# Substitutions in a minibinder against the UPF0201 protein ENI50_01985

The target is the UPF0201 protein ENI50_01985 from Euryarchaeota, or possibly one domain of it.

Target sequence: MFSMRVKTRVYPTESEEKVKRALKNIFDIEFKMENDYIIGESEKIENLDILKEKLKNQAIRDSARSIFLKNLVEKKLKFNLNKQAAFVGVVNFLEESKLGVIEVEIESDNVMKIVDLIAPSTLQNEHF

Starting minibinder: MSISEKIDEILEELKKLNSEEAQKIVKEIEKVRKKKGDKKALKFLYKKLLKNKKLFVELVIHGGFNVFDFIDEIEN

Folding the sequences together gives this model.
Amino acid sequence: MFSMRVKTRVYPTESEEKVKRALKNIFDIEFKMENDYIIGESEKIENLDILKEKLKNQAIRDSARSIFLKNLVEKKLKFNLNKQAAFVGVVNFLEESKLGVIEVEIESDNVMKIVDLIAPSTLQNEHF
Amino acid sequence: MSISEKIDEILEELKKLNSEEAQKIVKEIEKVRKKKGDKKALKFLYKKLLKNKKLFVELVIHGGFNVFDFIDEIEN
Repeated sequence: MFSMRVKTRVYPTESEEKVKRALKNIFDIEFKMENDYIIGESEKIENLDILKEKLKNQAIRDSARSIFLKNLVEKKLKFNLNKQAAFVGVVNFLEESKLGVIEVEIESDNVMKIVDLIAPSTLQNEHF
Repeated sequence: MSISEKIDEILEELKKLNSEEAQKIVKEIEKVRKKKGDKKALKFLYKKLLKNKKLFVELVIHGGFNVFDFIDEIEN
């Protein structure tokens, strides 16, 4: 079983459309406005593919893995992304921001396998 | 916030980065601003930043400015 929720607040000065574009740069799923939030949900593990490729291409897989391991609780993985960086397709982790964050929650029967999928250890997988 | 004030805010954050690339952009924007006015200078700044994603991210992380406010004015 796999489920994912992606959520961010849209502040009064911000365009819903532009915030959705930022979210879709990282998660290619359907997003809907609900009150002050844009929310996307998926049960398809392949909707993590863009995140996985960006962690690799930005050379931040080891840093992301450390963050993921710190944020595992039972079957859930939670982390926050920089909403502003996402607009240009960049993954940047943070805890909080006055400008808001993208909140990501992943639940799985084997959440450690999800961490290994999206942020494999580079020392184990890329020996030369 | 006026277009002039938005440009000033972004230029101030660029100056803080201590990057030759950032300072080059500041000088280019100041020239466009003097020659063609604030609106065209803001559009030019936006294009330069979008072409340099690394610098854009440093600016956003360091300065905390809300890109979604500026995009509306540039795209209109």

All structures and binding outcomes here are computed by a model, and none has been measured.

## Trial 1: V67I + D72V

If V67I + D72V were made, binding would probably be about the same. In the binder's loop, position 67 keeps its backbone hydrogen bond to the target's Gln84, while its side chain now leans on the target's Phe87 instead of Gln84. The binder also gives up Asp72's salt bridge to target Lys18 and Asp69's hydrogen bond to target Thr13. These bonds may be dispensable, or the new hydrophobic contact may offset them. The starting design remains the incumbent.

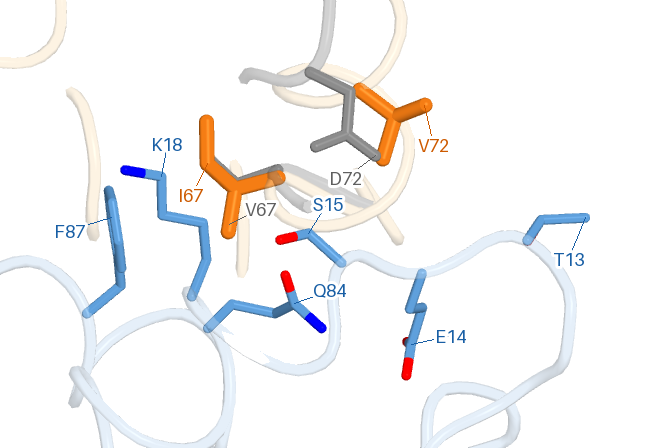
V67I + D72V near target Thr13, Lys18, Gln84 and Phe87, with old side chains gray, new ones orange and target residues blue. The close-ups each come from a single predicted structure, whose polar contacts are dashed; the text goes by what most predictions agree on, which may be fewer bonds.

## Trial 2: F68A + D69E

The F68A + D69E pair is predicted to compromise affinity. The binder's Phe68 nestles among the target's Glu14, Lys18, Val19, Ala22, Lys83, Gln84 and Phe87, while its Asp69 hydrogen-bonds to target Thr13. The variant cannot be placed reliably. Alanine would leave the ring's pocket largely empty, a plausible cause, though the longer glutamate may contribute.

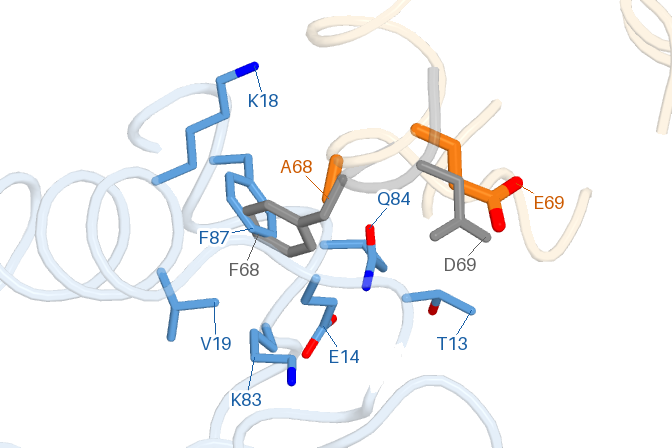
F68A + D69E with target Thr13, Lys18, Val19 and Phe87.

## Trial 3: N66L + D72W

Next to the incumbent, the N66L + D72W variant is predicted to bind worse. The binder's loop residue Asn66 hydrogen-bonds to the target's Glu14 and Gln84 and touches its Glu14 and Leu99. Leucine's side chain cannot make such bonds, and tryptophan cannot replace the salt bridge to target Lys18. The binding mode becomes uncertain. Since losing Asp72 is tolerated in trial 1, suspicion falls on Leu66 or tryptophan's bulk.

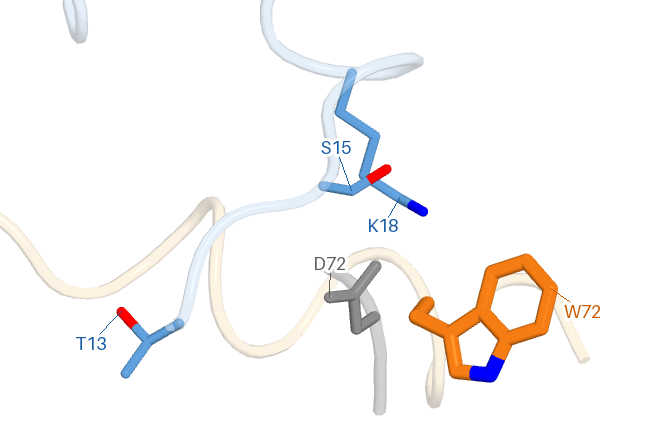
D72W, laid onto the earlier design's pose, with target Thr13, Ser15 and Lys18.

## Trial 4: F56M + V67G

Here F56M + V67G is examined. Predicted binding is diminished by it. The binder's Phe56, on its fourth helix, rests against target Val88, and its Val67 against target Gln84. No dependable complex emerges. Methionine is more flexible than the ring it replaces, and glycine removes a side chain and may loosen the loop, so either could be responsible.

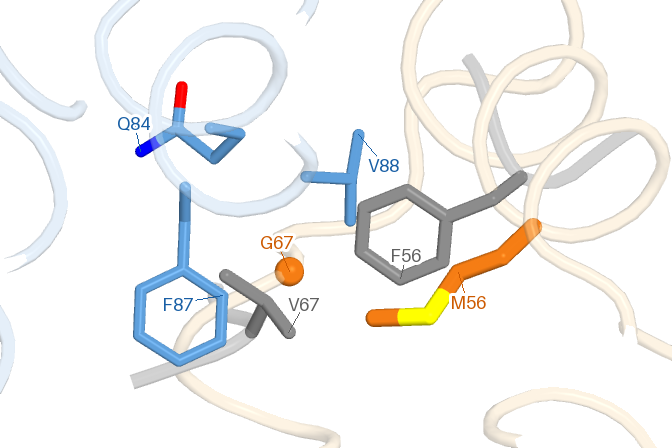
F56M + V67G with target Gln84, Phe87 and Val88.

## Trial 5: N66R + E75Y

With N66R + E75Y, the binder likely ranks below the incumbent, and its position on the target is unresolved. Arginine can donate hydrogen bonds, but may be too long to reproduce those from the binder's Asn66 to target Glu14 and Gln84. Tyrosine also removes the salt bridge between the binder's Glu75 and target Lys18.

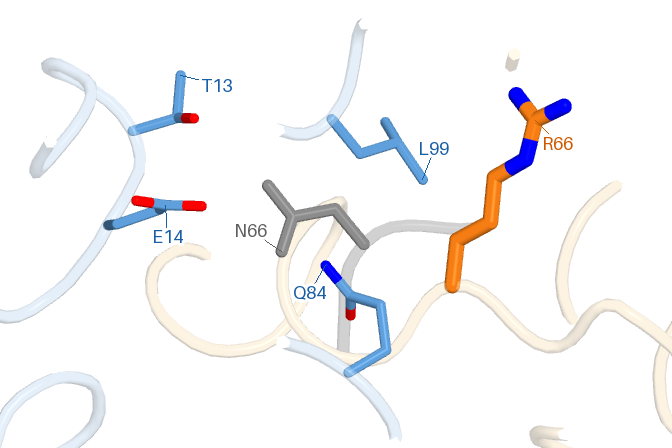
N66R with target Thr13, Glu14, Gln84 and Leu99.

## Trial 6: V60A + F65I

What happens to predicted binding with V60A + F65I is that it goes up. On the binder's fourth helix, Ala60 retains valine's contact with target Gln84 and adds a backbone hydrogen bond to target Asn82. Loop residue Ile65, like the phenylalanine before it, only grazes target Gln84 and Leu99.

Elsewhere, the binder's Leu50 reaches target Phe87, its Phe56 reaches target Gln84, and its Val67 backbone bonds to target Lys18. The binder's Ile71 leaves target Lys18 and Phe87, and the Glu75 salt bridge disappears. Smaller side chains may let the binder settle closer, though neither substitution is tested alone. This variant becomes the incumbent.

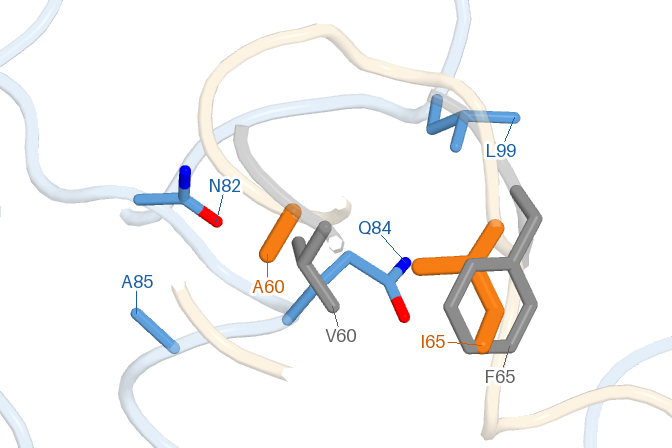
V60A + F65I with target Asn82, Gln84, Ala85 and Leu99.

## Trial 7: V67I + F68Y

If V67I + F68Y were made, binding would probably be severely compromised. In the incumbent, Val67 touches target Phe87, and Phe68 fills its pocket while bonding backbone to backbone with target Ser15. The variant finds no trustworthy placement. Ile67 is tolerated in trial 1, which points toward tyrosine, whose hydroxyl needs extra room and is costly to remove from water.

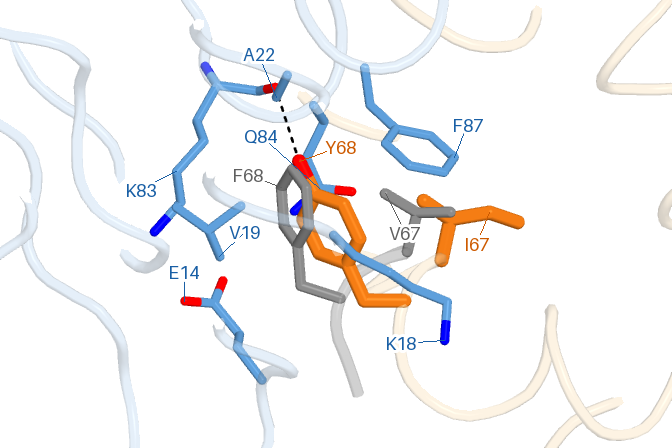
V67I + F68Y with target Lys18, Val19, Ala22 and Phe87.

## Trial 8: F56H + F68I

The F56H + F68I pair is predicted to leave affinity roughly intact, although the binder shifts. Its His56 keeps target Val88 but loses Gln84. Its Ile68 no longer reaches target Val19, Ala22 or Ser15, but holds the rest of the pocket and gains a backbone hydrogen bond to target Gln84.

The binder's Leu50 and Lys53 lose their grip on target Phe87 and Val88, respectively. In exchange, its Val57 and Ala60 meet target Val88, and its Asn66 leans on target Gln84. A nonaromatic hydrophobic residue can apparently serve at position 68 in this arrangement. The incumbent stays.

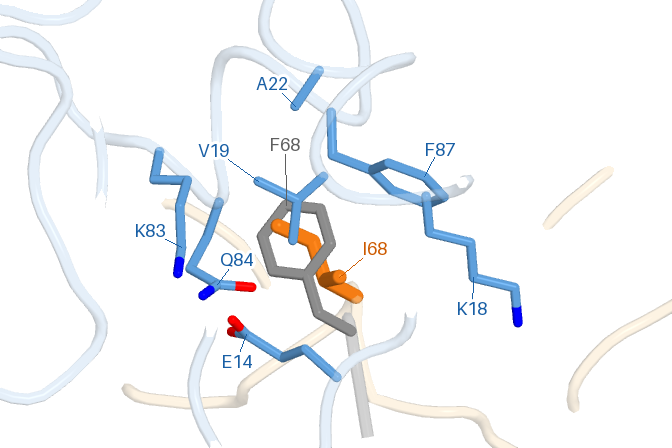
F68I with target Lys18, Val19, Ala22, Gln84 and Phe87.

## Trial 9: F68Y + F70A

Next to the incumbent, the F68Y + F70A variant is predicted to bind far worse. The binder's loop residue Phe70 lies along target Thr13, Glu14 and Ser15, with a hydrogen bond between its backbone and that of Thr13. Alanine would shed most of that surface just as tyrosine alters the pocket residue. With no reliable structure, their effects cannot be separated.

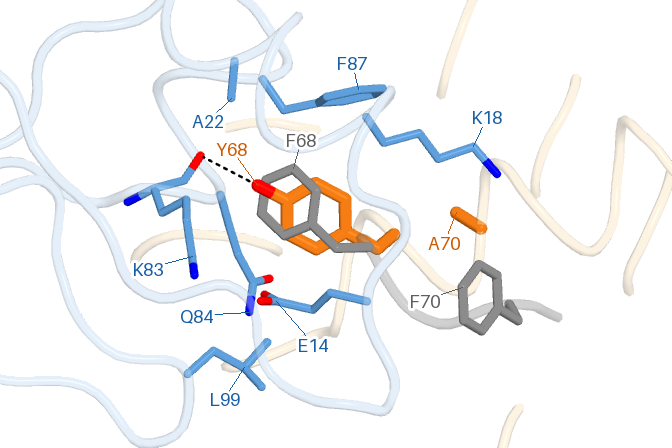
F68Y + F70A with target Glu14, Lys18, Phe87 and Leu99.

## Trial 10: I65Y + V67L

Here I65Y + V67L is examined. Predicted binding is greatly diminished by it, and the docking is uncertain. The binder's Ile65 only skims target Gln84 and Leu99, so lost contacts there explain little. Tyrosine might undo the closer fit of trial 6. Alternatively, leucine, which branches farther out than valine, might disturb the binder's backbone bonds to target Lys18 and Gln84.

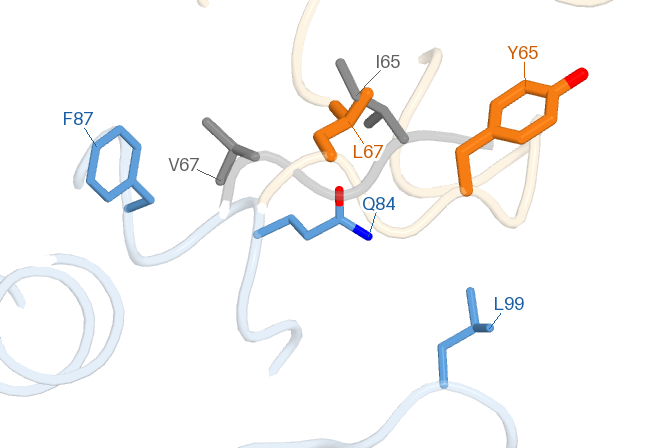
I65Y + V67L with target Gln84, Phe87 and Leu99.

## Trial 11: F68D + D69Y

With F68D + D69Y, the binder likely ranks far below the incumbent. No credible binding mode is found. Aspartate would bring a short, charged side chain into a pocket partly lined by target Val19, Ala22 and Phe87, which seems a poor match. Any effect of replacing the binder's Asp69, hydrogen-bonded to target Thr13, is obscured.

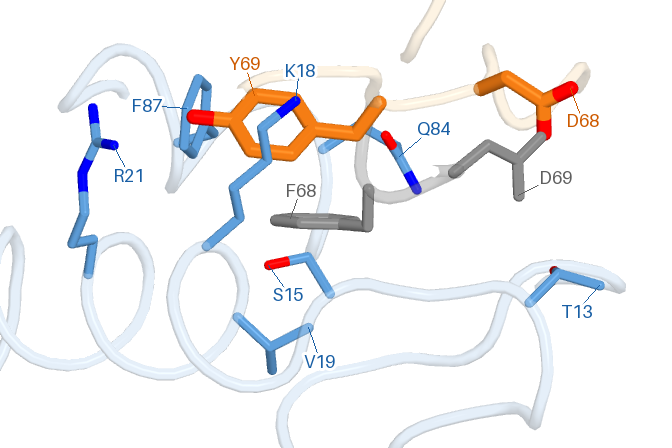
F68D + D69Y, laid onto the earlier design's pose, with target Thr13, Lys18, Val19 and Phe87.

## Trial 12: V67I + E75D

What happens to predicted binding with V67I + E75D is that it rises. The binder's Ile67 keeps valine's backbone hydrogen bonds to target Lys18 and Gln84 and its contact with target Phe87. Neither acid at binder position 75 engages the target steadily. The contacts therefore do not explain the gain, though isoleucine's extra carbon might fit more snugly. Both substitutions enter the incumbent.

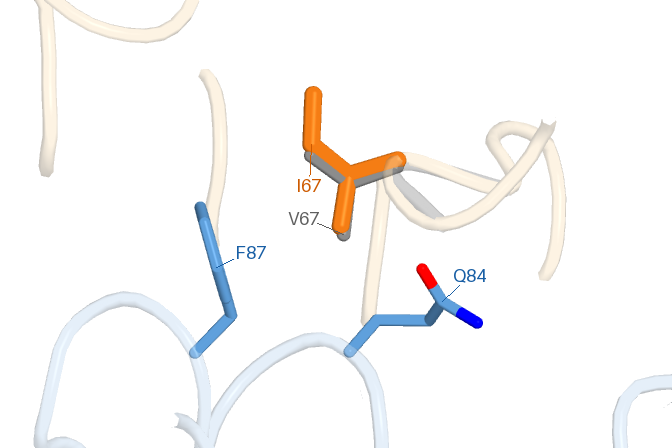
V67I with target Gln84 and Phe87.

## Trial 13: L50M + F68Y

If L50M + F68Y were made, binding would probably be much weaker. Leu50, on the binder's third helix, sits against target Phe87, which also borders the binder's Phe68. Both substitutions thus affect the same target ring, and the variant has no well-defined placement. Tyr68 is the recurring suspect, but methionine is not cleared.

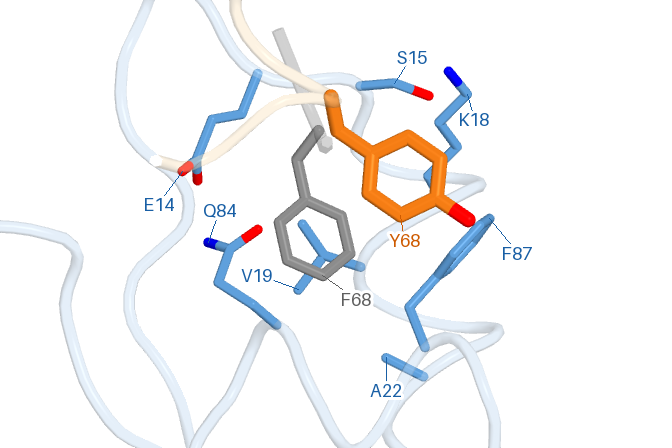
F68Y, laid onto the earlier design's pose, with target Val19, Ala22 and Phe87.

## Trial 14: K53R + N66Y

The K53R + N66Y pair is predicted to cut affinity sharply. Lys53, on the binder's fourth helix, lies against target Val88 and hydrogen-bonds to its backbone. Arginine preserves the charge but changes the geometry, while tyrosine is much bulkier than the binder's Asn66. The complex is too uncertain to read, but this result and trials 3 and 5 suggest that a compact polar residue suits position 66.

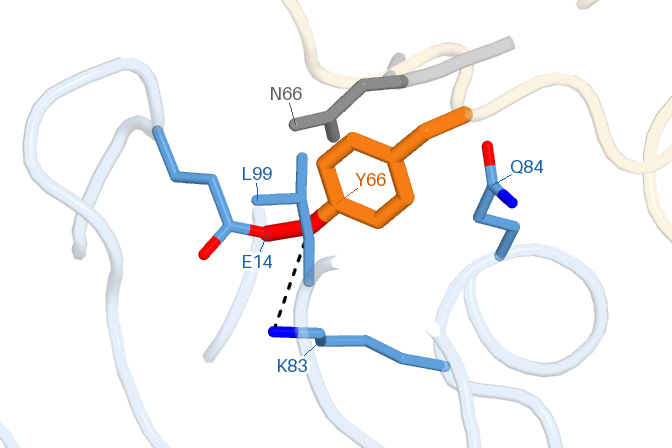
N66Y with target Glu14, Lys83, Gln84 and Leu99.

## Trial 15: D69Y + F70N

Next to the incumbent, the D69Y + F70N variant is predicted to bind far better. The binder's Tyr69 rests on target Thr13, replacing aspartate's hydrogen bond. Its Asn70 keeps the backbone bond to Thr13 and the contact with target Ser15, but gives up phenylalanine's side-chain contacts with Thr13 and Glu14. The binder's Asn66 also leaves target Leu99.

In effect, the ring moves one position along the loop. Removing an acid near target Glu14 may help, as may a polar residue beside this polar stretch, but the contacts do not account for so large a gain. The result also points to Asp68 as the main problem in trial 11. This variant becomes the incumbent.

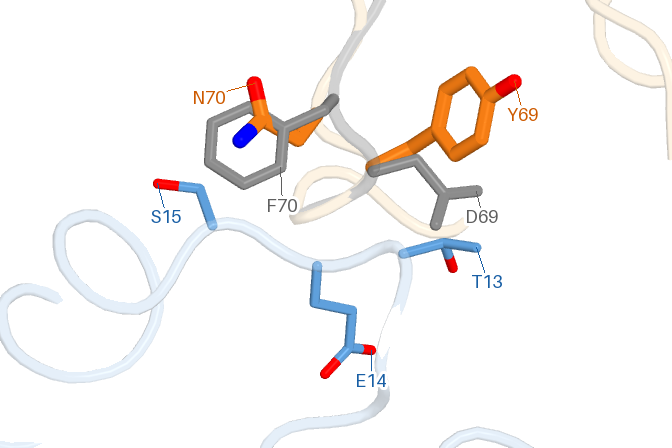
D69Y + F70N with target Thr13, Glu14 and Ser15.

## Trial 16: I61V + F68Y

Here I61V + F68Y is examined. Predicted binding is strongly diminished by it, with no convincing placement on the target. Ile61, on the binder's fourth helix, only brushes target Asn82 and Asn92, so trimming it should cost little directly. The hydroxyl added at binder position 68 is the likelier cause.

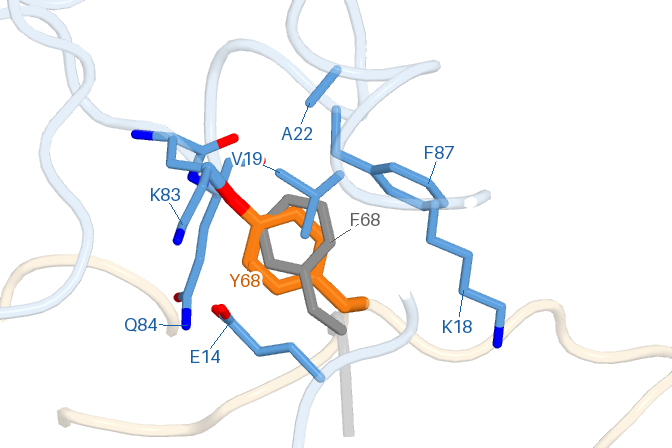
F68Y with target Glu14, Val19, Ala22 and Phe87.

## Trial 17: S19T + F68Y

With S19T + F68Y, the binder likely ranks below the incumbent. Binder position 19, in a loop, has no lasting target contact before or after. This time Tyr68 is modelled in the pocket, keeping phenylalanine's contacts and adding a hydrogen bond to the backbone of target Lys83. The binder's Asn66 regains target Leu99, while its Asn70 loses target Ser15. Tyrosine can therefore fit, but its new bond may not repay the cost of burying a hydroxyl.

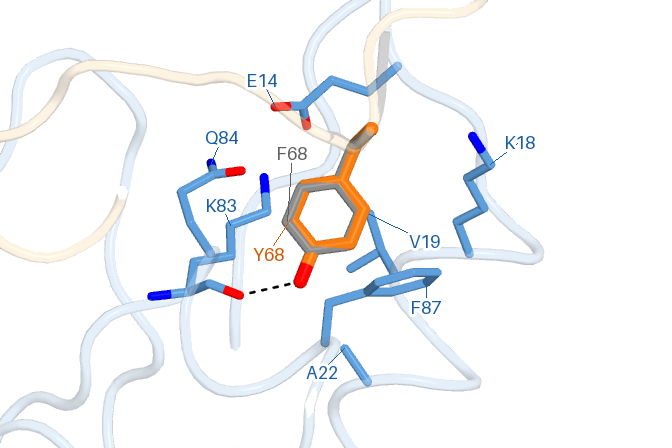
F68Y with target Lys18, Val19, Lys83 and Gln84.

## Trial 18: F68Y + N70A

What happens to predicted binding with F68Y + N70A is that it drops steeply. The binder's Asn70 touches target Ser15 and bonds to the backbone of target Thr13. Alanine could in principle keep that bond, but the variant gives no dependable structure. As in trial 9, Ala70 comes with Tyr68, so its own effect is unknown.

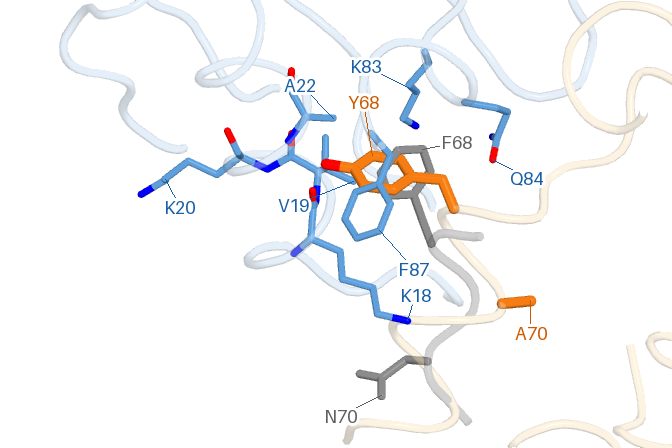
F68Y + N70A, laid onto the earlier design's pose, with target Lys18, Val19, Ala22 and Phe87.

## Trial 19: I3R + F68Y

If I3R + F68Y were made, binding would probably be badly compromised. Ile3, on the binder's first helix, makes no persistent contact with the target, although arginine there could unsettle the fold. The variant's placement is unreliable, and the likely cost of tyrosine in the Phe68 pocket again offers an explanation. The incumbent stands.

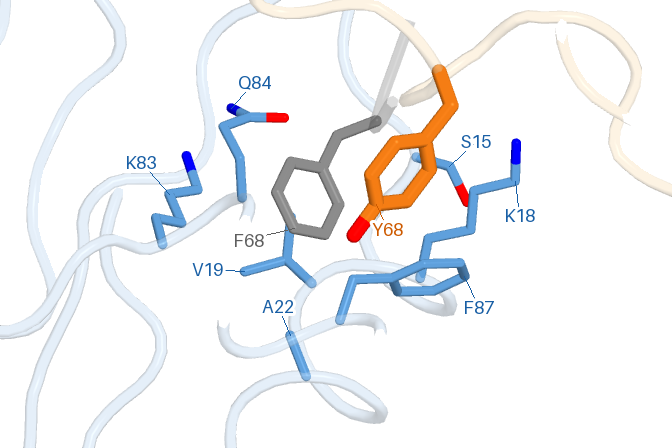
F68Y, laid onto the earlier design's pose, with target Ser15, Val19, Ala22 and Phe87.

## The overall best design

The best design comes from trial 15 and carries V60A + F65I + V67I + D69Y + F70N + E75D. It is predicted to bind far better than the starting design, and its interface is modelled with confidence.

Final sequence: MSISEKIDEILEELKKLNSEEAQKIVKEIEKVRKKKGDKKALKFLYKKLLKNKKLFVELAIHGGINIFYNIDEIDN

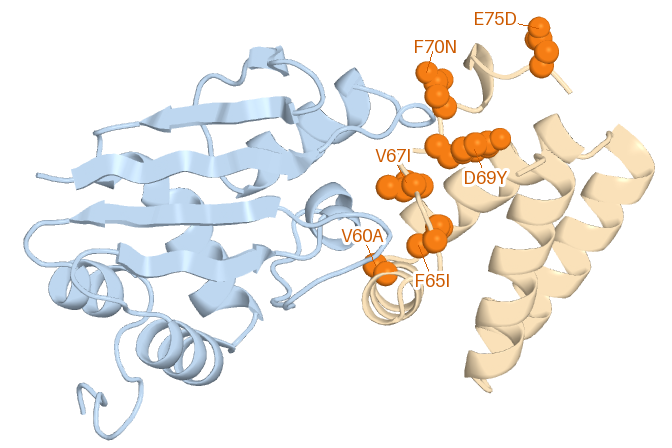
The whole final complex, with the target pale blue, the binder pale orange and side chains that differ from the start as orange spheres.

## What this target wants from a binder

The predictions favor a loop built around a hydrophobic residue at binder position 68, seated among target Glu14, Lys18, Val19, Ala22, Lys83, Gln84 and Phe87. Phenylalanine fills this pocket, and isoleucine holds level when paired with His56.

Around it, they favor the binder's compact, polar Asn66 for hydrogen bonds to target Glu14 and Gln84, and its branched Ile67 against target Phe87. Aromatic Tyr69 and polar Asn70 work as a pair along target Thr13 and Ser15. Backbone hydrogen bonds from binder positions 67, 68 and 70 suggest that loop shape matters too.

On the binder's helices, the favored design places hydrophobic Leu50 against target Phe87, Phe56 against Gln84 and Val88, and Val57 against Val90. Its Lys53 bonds to the backbone of target Val88. Its small Ala60, introduced with Ile65, sits close to target Asn82, Gln84 and Ala85.

The predictions argue most consistently against tyrosine at binder position 68, which loses with every partner tried. Variants with alanine or aspartate there also lose, as do those with leucine, arginine or tyrosine at 66, or glycine or leucine at 67. Each of these comes with a second substitution, so its individual cost remains an inference.